User: The target is a TNase-like domain-containing protein from Rhizobiaceae, possibly just one domain of it.

Target sequence: MRTGTIAALAALIASSAPAAQDQWPICASGKRTTCIVDGDTFWREGIKYRILGYDAPESGDGARCASERALADRATRQLQSLMTGPGIQYEAQGKDRYGRVLTRVVTQQGDIAEQMIELGLGHAYQGGYRDRNQWCQS

Starting minibinder sequence: QSLQAKLQELLRVLRQAYRRLEAILKAPSPNALEQIKATRREAYRAFGKVFSDPNLDEKTFEKLFKEMAKAREAFAAAEKKFSQ

Folding the sequences together gives this model.
Amino acid sequence: MRTGTIAALAALIASSAPAAQDQWPICASGKRTTCIVDGDTFWREGIKYRILGYDAPESGDGARCASERALADRATRQLQSLMTGPGIQYEAQGKDRYGRVLTRVVTQQGDIAEQMIELGLGHAYQGGYRDRNQWCQS
Amino acid sequence: QSLQAKLQELLRVLRQAYRRLEAILKAPSPNALEQIKATRREAYRAFGKVFSDPNLDEKTFEKLFKEMAKAREAFAAAEKKFSQ
């Protein structure tokens, strides 16, 4: 039965799940050293980064609707989940006008932008125009 | 497509993905890596339809998020086996 097959494979693979101690915290008020800000932004060793290749839903007061706010929380959790394990590669490509380092991020599991887009929590974005209501049309 | 329909499709796609992964690992072909990647993309698309639904409640999201993380690790382990 397919259900029994799923359980057996999942149980085997679950023993290799990332350790909790490798998970970056979500940023809180106060000191921002290394933490996840939202679905496309993080701090690392006191430097703020913007991940290239996609645009994530805006959180808090930046959200244009309640739907976007909820999706932003999911995108933040997803980025947190992806930024784990040893050997995260940062390919800095300059700074934006706010002083954030623009970077590609690649983990042992692949390119983060690609995975965020595939999971529906980021939209491909290369700069320029974007629909500010893209996350509010359900 | 209703959230309930998306959830049912996710379960079907995920079960099929694990069976495909098991089959690839038991009897690898020259294009095993591409088959694994295609299987991952299909599973991720199904998760994405659910995760992007604004009607998904937080408790169900958290449960499915853990299942997605398990699936991600399974795909990564399989991809690593065939990567050079």

Where is the site?

Advisor: The three-helix binder lies against target helices bearing Arg74, Arg77, Gln78, Glu118 and Leu119, and nearby loop residues Gln109 and Leu121. It also touches the target's N-terminal segment. Every structure here, and every gain, loss or tie, is a computational estimate rather than a measurement.

User: In the first round, which direction does binding move with tyrosine 18 to phenylalanine and alanine 74 to lysine?

Advisor: Nowhere; predicted binding stays about flat. Without its hydroxyl, binder residue 18 in helix 1 trades target Ile6 and Leu9 for Leu12 and Ile13 as the pose shifts, plausibly an even hydrophobic exchange. Binder residue 74 still meets target Ile13. The start remains the reference, the best design so far, on which each round builds.

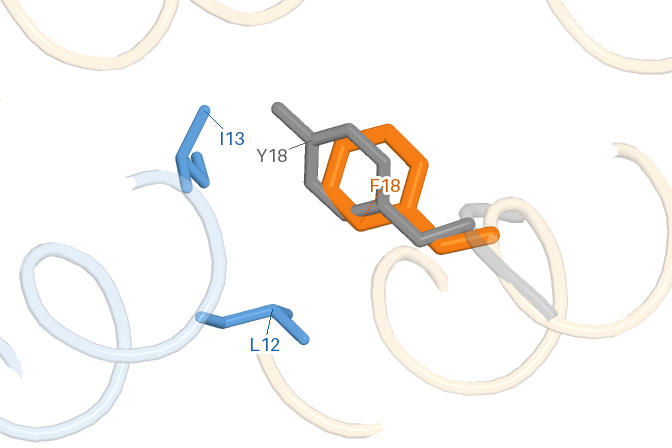
Tyrosine 18 to phenylalanine by target Leu12 and Ile13, with the old side chain gray, the new orange and target residues blue. These views use one predicted model apiece and draw its polar contacts as dashes; the description keeps to bonds found in a majority of the models.

User: Is combining arginine 15 to tyrosine, glycine 48 to phenylalanine and serine 52 to tyrosine deleterious to binding?

Advisor: Yes, severely, by prediction. All three originally just graze the target, with binder Gly48 and Ser52 near target Gly120. Rings may not fit there, but no reliable pose emerges to show it.

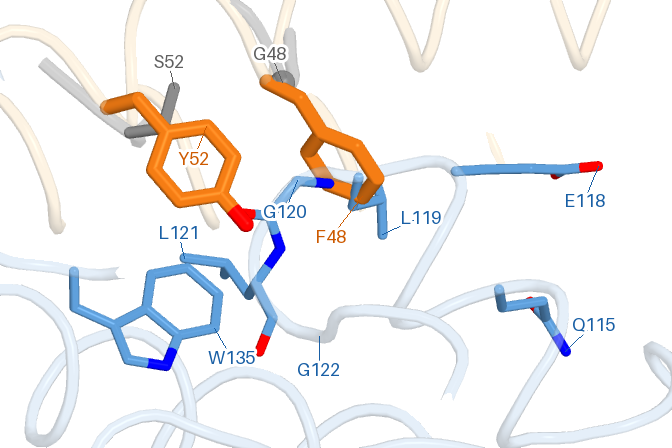
Serine 52 to tyrosine and glycine 48 to phenylalanine, overlaid on the earlier pose near target Leu119 and Gly120.

User: Consider leucine 14 to valine with tyrosine 44 to lysine. Does that raise, lower, or preserve binding?

Advisor: It lowers predicted binding sharply. In helix 2, binder Tyr44 rests against target Glu118 and Leu119; lysine offers only a salt bridge to Glu118, probably poor compensation for a ring. Binder residue 14 makes no lasting contact, though it could affect the fold.

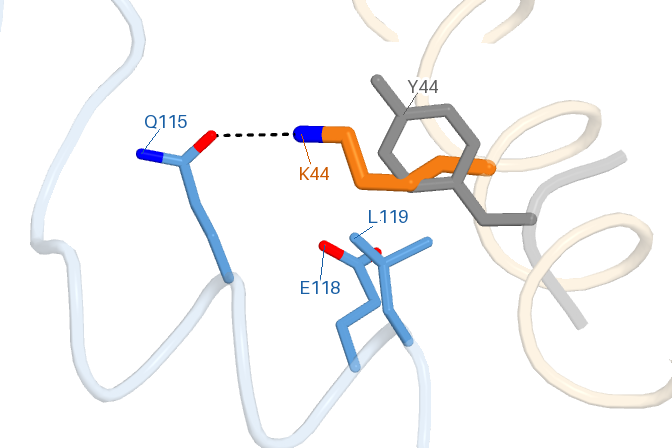
Tyrosine 44 to lysine, with target Gln115, Glu118 and Leu119.

User: What's the effect of tyrosine 18 to phenylalanine with glutamate 73 to lysine?

Advisor: Neutral, as modelled. Binder Phe18 keeps target Leu9 but not Ile6, and binder residue 73 loses only a faint touch on target Ile13. These contacts seem dispensable, and the reference stands.

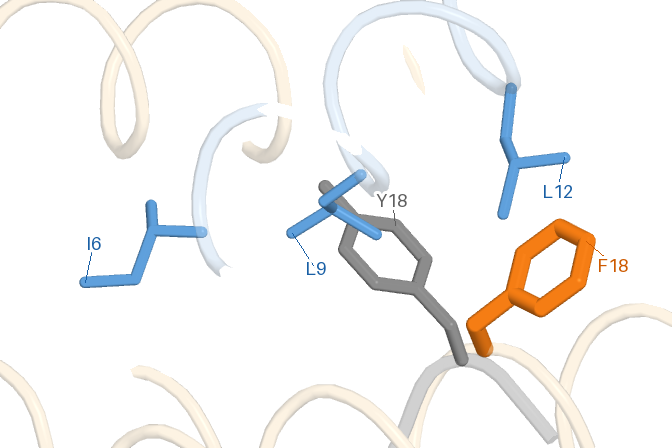
Tyrosine 18 to phenylalanine, with target Ile6, Leu9 and Leu12.

User: Which way does binding move with phenylalanine 65 to tyrosine?

Advisor: Steeply downward, in the prediction. In helix 3, binder Phe65 lies across target Arg77, Gln78 and Ser81. Tyrosine hydrogen-bonds to the Arg77 backbone, but the binder shifts and loses packing against target Gln78, Leu82 and Ile6. The longer side chain may be too bulky here.

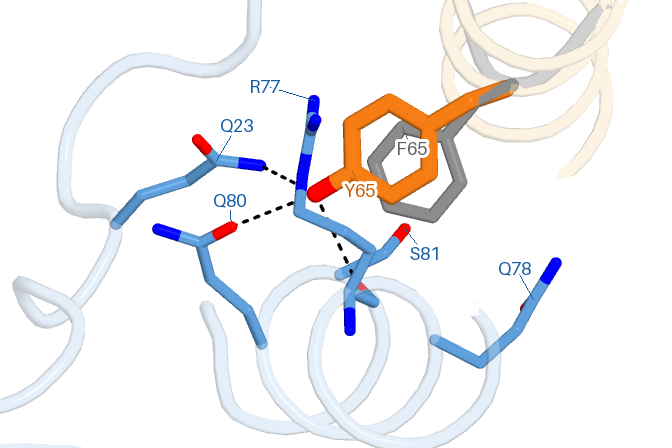
Phenylalanine 65 to tyrosine, with target Arg77, Gln78 and Ser81.

User: Is leucine 56 to tyrosine with glutamate 73 to phenylalanine deleterious?

Advisor: Yes, computed binding weakens. The binder's loop residue Leu56 holds target Arg74 through packing and a backbone hydrogen bond, whereas tyrosine hardly reaches it. New contacts, including binder Phe73 against target Pro18, apparently cannot compensate.

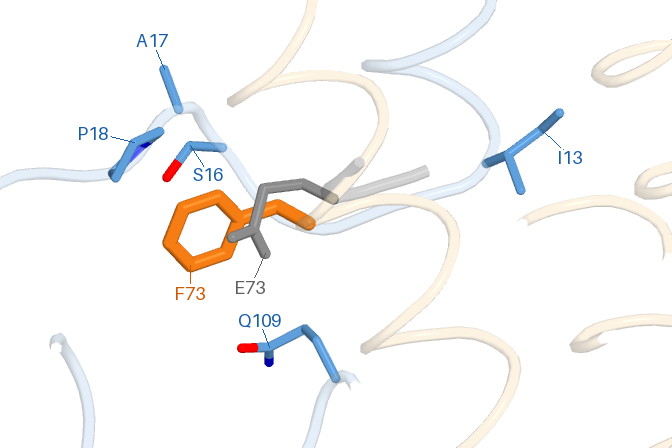
Glutamate 73 to phenylalanine, with target Ile13 and Pro18.

User: Consider lysine 37 to glutamine with phenylalanine 65 to glutamine. Does that raise, lower, or preserve binding?

Advisor: It raises predicted binding, and this becomes the reference. Binder Gln65 hydrogen-bonds to target Gln78 and the Arg77 backbone, suggesting that an amide suits this polar patch. In the shifted pose, binder Glu58 also forms a salt bridge with target Arg77. Binder residue 37 has no stable contact, but its share is not isolated.

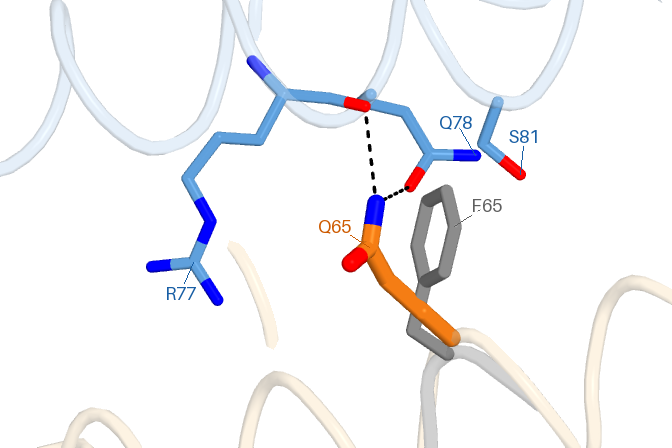
Phenylalanine 65 to glutamine, with target Arg77, Gln78 and Ser81.

User: What's the effect of glycine 48 to tyrosine?

Advisor: Negative, and strongly so in the model. The ring reaches target Leu119 and Gly120, but the binder moves: its Phe51 loses target Leu119 and Leu121, and its Tyr44 loses packing with target Gln115. Glycine probably lets helix 2 sit close.

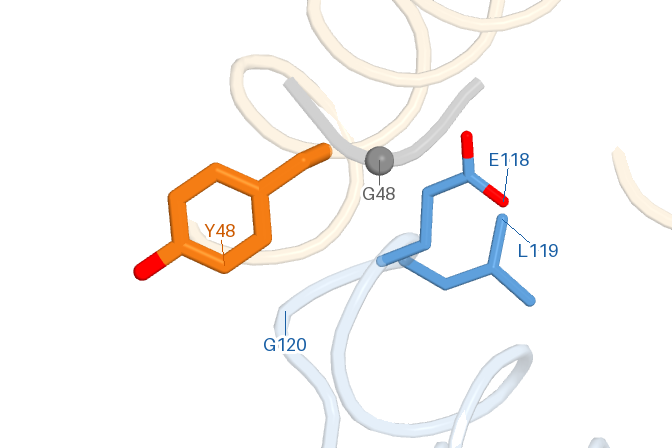
Glycine 48 to tyrosine, with target Glu118, Leu119 and Gly120.

User: Which direction does binding take with phenylalanine 47 to valine and arginine 72 to histidine?

Advisor: Far downward, by prediction. Binder Val47 gains packing against target Leu119, and binder His72 hydrogen-bonds to target Gln109 and Gln115. However, the long arginine's packing and hydrogen bond to target Leu82 disappear. Lost reach may matter, though either replacement could be responsible.

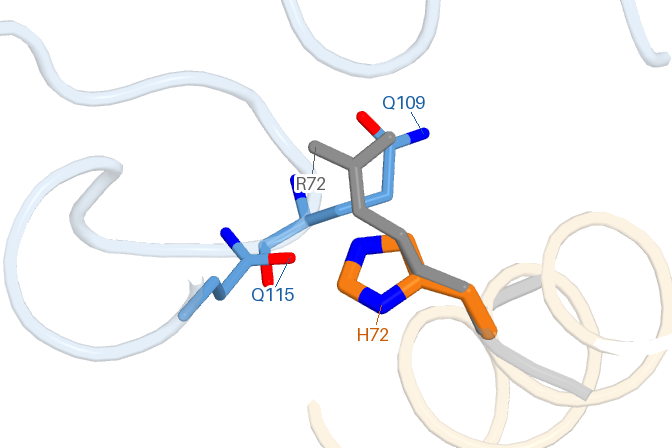
Arginine 72 to histidine, with target Gln109 and Gln115.

User: Is the trio of leucine 10 to serine, aspartate 53 to tryptophan and arginine 72 to methionine deleterious?

Advisor: Yes, it is predicted to be. Binder Met72 preserves the packing but loses arginine's hydrogen bond to the target's Leu82 backbone. Binder Trp53 retains the backbone bond to target Arg74. Binder residue 10 stays off the interface, though serine might destabilize its helix, so the cause is uncertain.

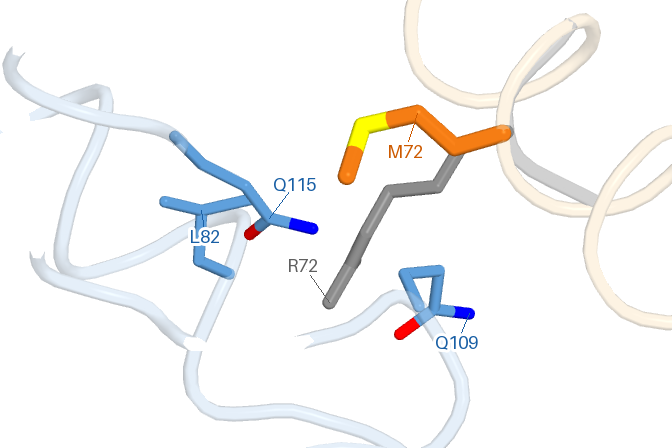
Arginine 72 to methionine, with target Leu82, Gln109 and Gln115.

User: Consider glutamine 65 to serine. Does it raise, lower, or preserve binding?

Advisor: It raises modelled binding, and serine joins the reference. It keeps the hydrogen bond to target Gln78 while giving up the one to Arg77. Binder Phe51 and Phe61 now settle against target Gln78, suggesting that a smaller side chain lets its neighbours close in.

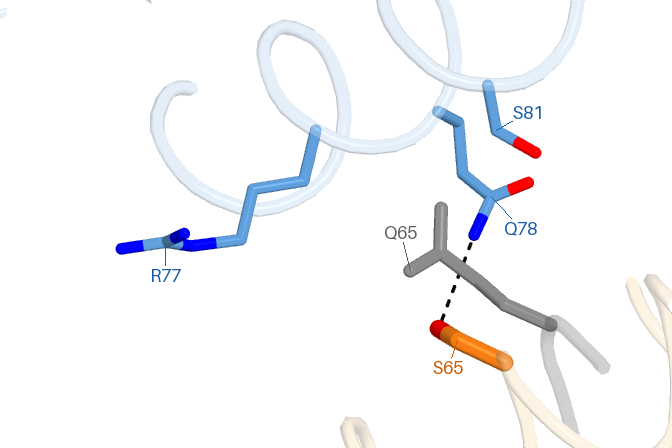
Glutamine 65 to serine, with target Arg77, Gln78 and Ser81.

User: What's the effect of phenylalanine 51 to methionine with phenylalanine 61 to glutamate?

Advisor: Negative, as computed. Binder Glu61 forms salt bridges with target Arg74 and Arg77 but sheds packing against Arg77 and Gln78, while binder Met51 loses target Leu121. Charge pairing apparently cannot make up for the two rings.

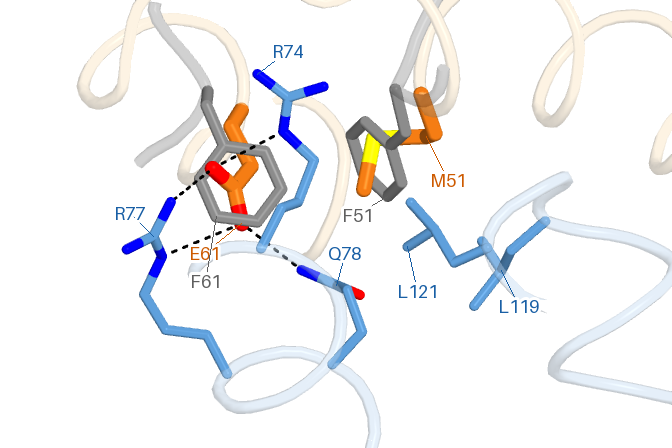
Phenylalanine 51 to methionine and phenylalanine 61 to glutamate, with target Arg74, Arg77, Gln78 and Leu121.

User: Where does binding go with glutamine 37 to lysine, serine 65 to phenylalanine and glutamate 73 to lysine?

Advisor: Sharply downward, the prediction says. Binder Phe65 regains its old packing, but the hydrogen bond to target Gln78 goes, as does binder Phe51's contact there. Neither lysine steadily engages the target, so bulk at binder position 65 is the likeliest cause.

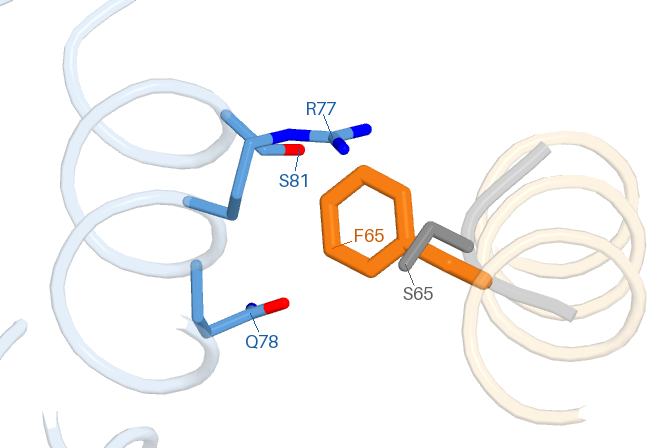
Serine 65 to phenylalanine, with target Arg77, Gln78 and Ser81.

User: Is combining leucine 14 to isoleucine, methionine 68 to asparagine and glutamate 79 to lysine deleterious?

Advisor: No; it is predicted to be advantageous, and all three enter the reference. In helix 3, binder residue 68 exchanges packing against target Leu119 for a hydrogen bond to Gln78. Binder residue 79 moves its hydrogen bond from target Gln109 to the Gln108 backbone, while binder Ile14 has no regular partner. A second bond to target Gln78 may help, but no replacement is tested alone.

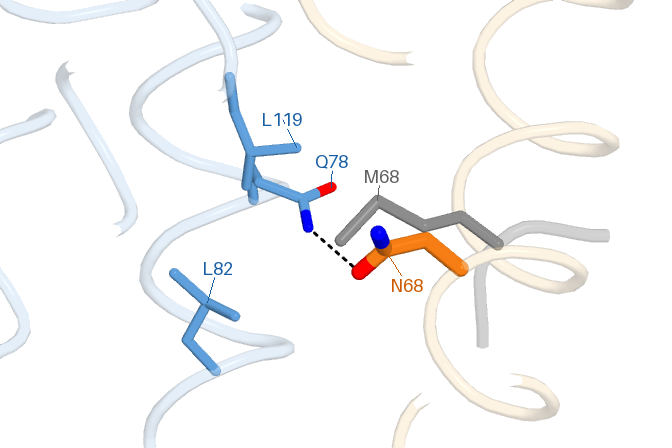
Methionine 68 to asparagine, with target Gln78, Leu82 and Leu119.

User: Consider tyrosine 44 to arginine with glycine 48 to alanine. Does that raise, lower, or preserve binding?

Advisor: It greatly lowers expected binding. Binder Tyr44 hydrogen-bonds to target Gln115 and covers Glu118 and Leu119, while the variant has no dependable pose. Losing the ring or crowding binder position 48 could each contribute.

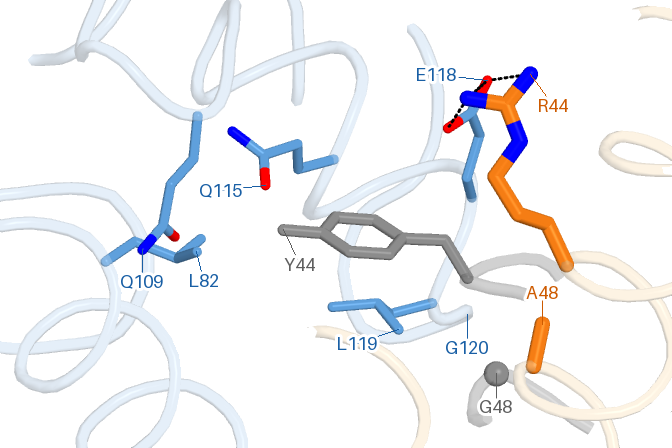
Tyrosine 44 to arginine and glycine 48 to alanine, with target Gln115, Glu118, Leu119 and Gly120.

User: What's the effect of tyrosine 44 to methionine with phenylalanine 61 to asparagine?

Advisor: Negative, heavily so by prediction. This removes both the ring over target Leu119 and the ring against target Arg74 and Arg77. The variant cannot be placed with confidence, so lost packing is only an inference.

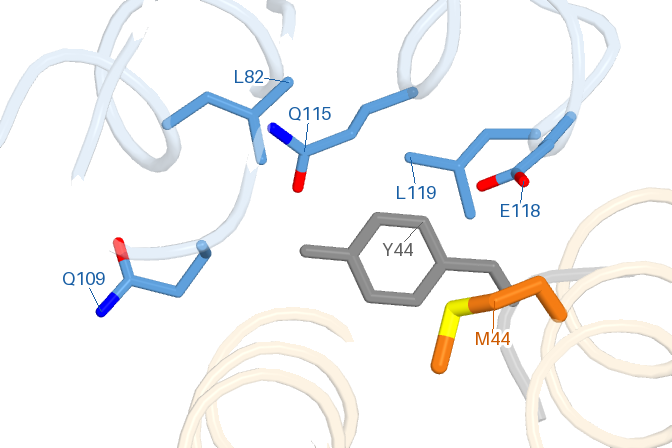
Tyrosine 44 to methionine, with target Gln115, Glu118 and Leu119.

User: Which direction does binding move with arginine 45 to leucine?

Advisor: Nowhere much, as computed. In binder helix 2, arginine only brushes target Glu118, and leucine rests against it without evident benefit. The reference keeps arginine.

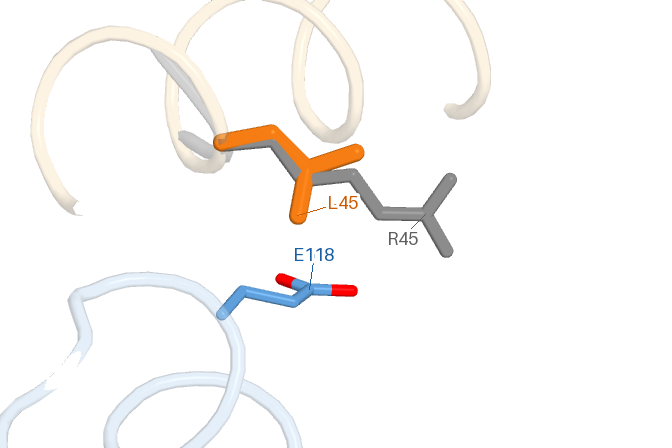
Arginine 45 to leucine, with target Glu118.

User: Is phenylalanine 61 to methionine with arginine 72 to tyrosine deleterious?

Advisor: Yes, the predicted loss is large. In the reference, binder Arg72 hydrogen-bonds to target Ser81 and Gln109, and binder Phe61 leans on target Arg74 and Arg77. The replacements may disrupt both patches, but there is no trustworthy pose to check.

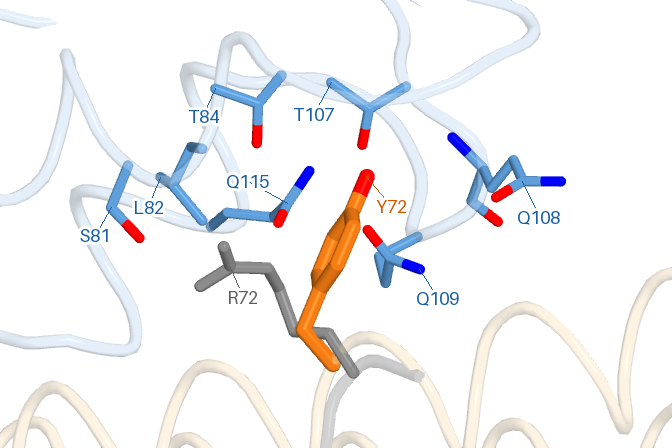
Arginine 72 to tyrosine, overlaid on the earlier pose near target Ser81, Leu82 and Gln109.

User: Which design is best overall?

Advisor: The reference from round 14, predicted to bind far better than the start. It carries Ile14, Gln37, Ser65, Asn68 and Lys79.

Its sequence: QSLQAKLQELLRVIRQAYRRLEAILKAPSPNALEQIQATRREAYRAFGKVFSDPNLDEKTFEKLSKENAKAREAFAAAKKKFSQ

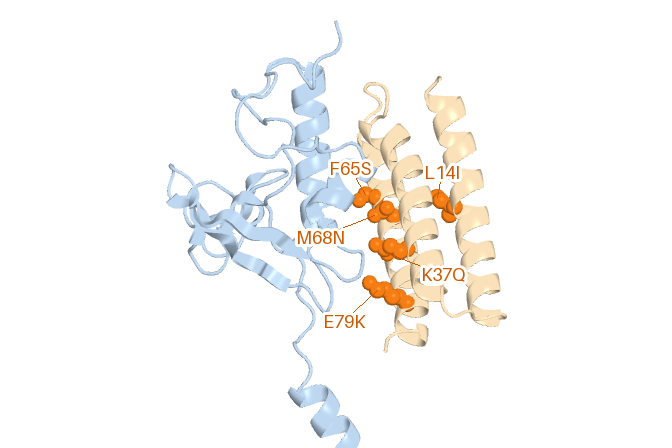
The whole final complex, with the target pale blue, the binder pale orange and side chains that differ from the start as orange spheres.

User: What does this target want from a binder?

Advisor: The predictions favor aromatic packing combined with compact polar side chains. Binder Tyr44 and Phe51 cover the patch around target Leu119, and binder Phe61 lies against target Arg74 and Arg77. The binder's backbone at 51, 53 and 56 also holds target Arg74. A long hydrogen-bond donor, binder Arg72, reaches target Ser81 and Gln109, while binder Arg40 and Arg41 pair with target Glu114 and Glu118. Support for these comes from contacts and combined replacements.

Single replacements speak most directly for a small polar residue at binder position 65, which bonds to target Gln78 alongside binder Asn68, and for keeping binder Gly48. The predictions disfavor rings at binder positions 48 and 65, and trading the packed aromatics for charged residues, even when new salt bridges form.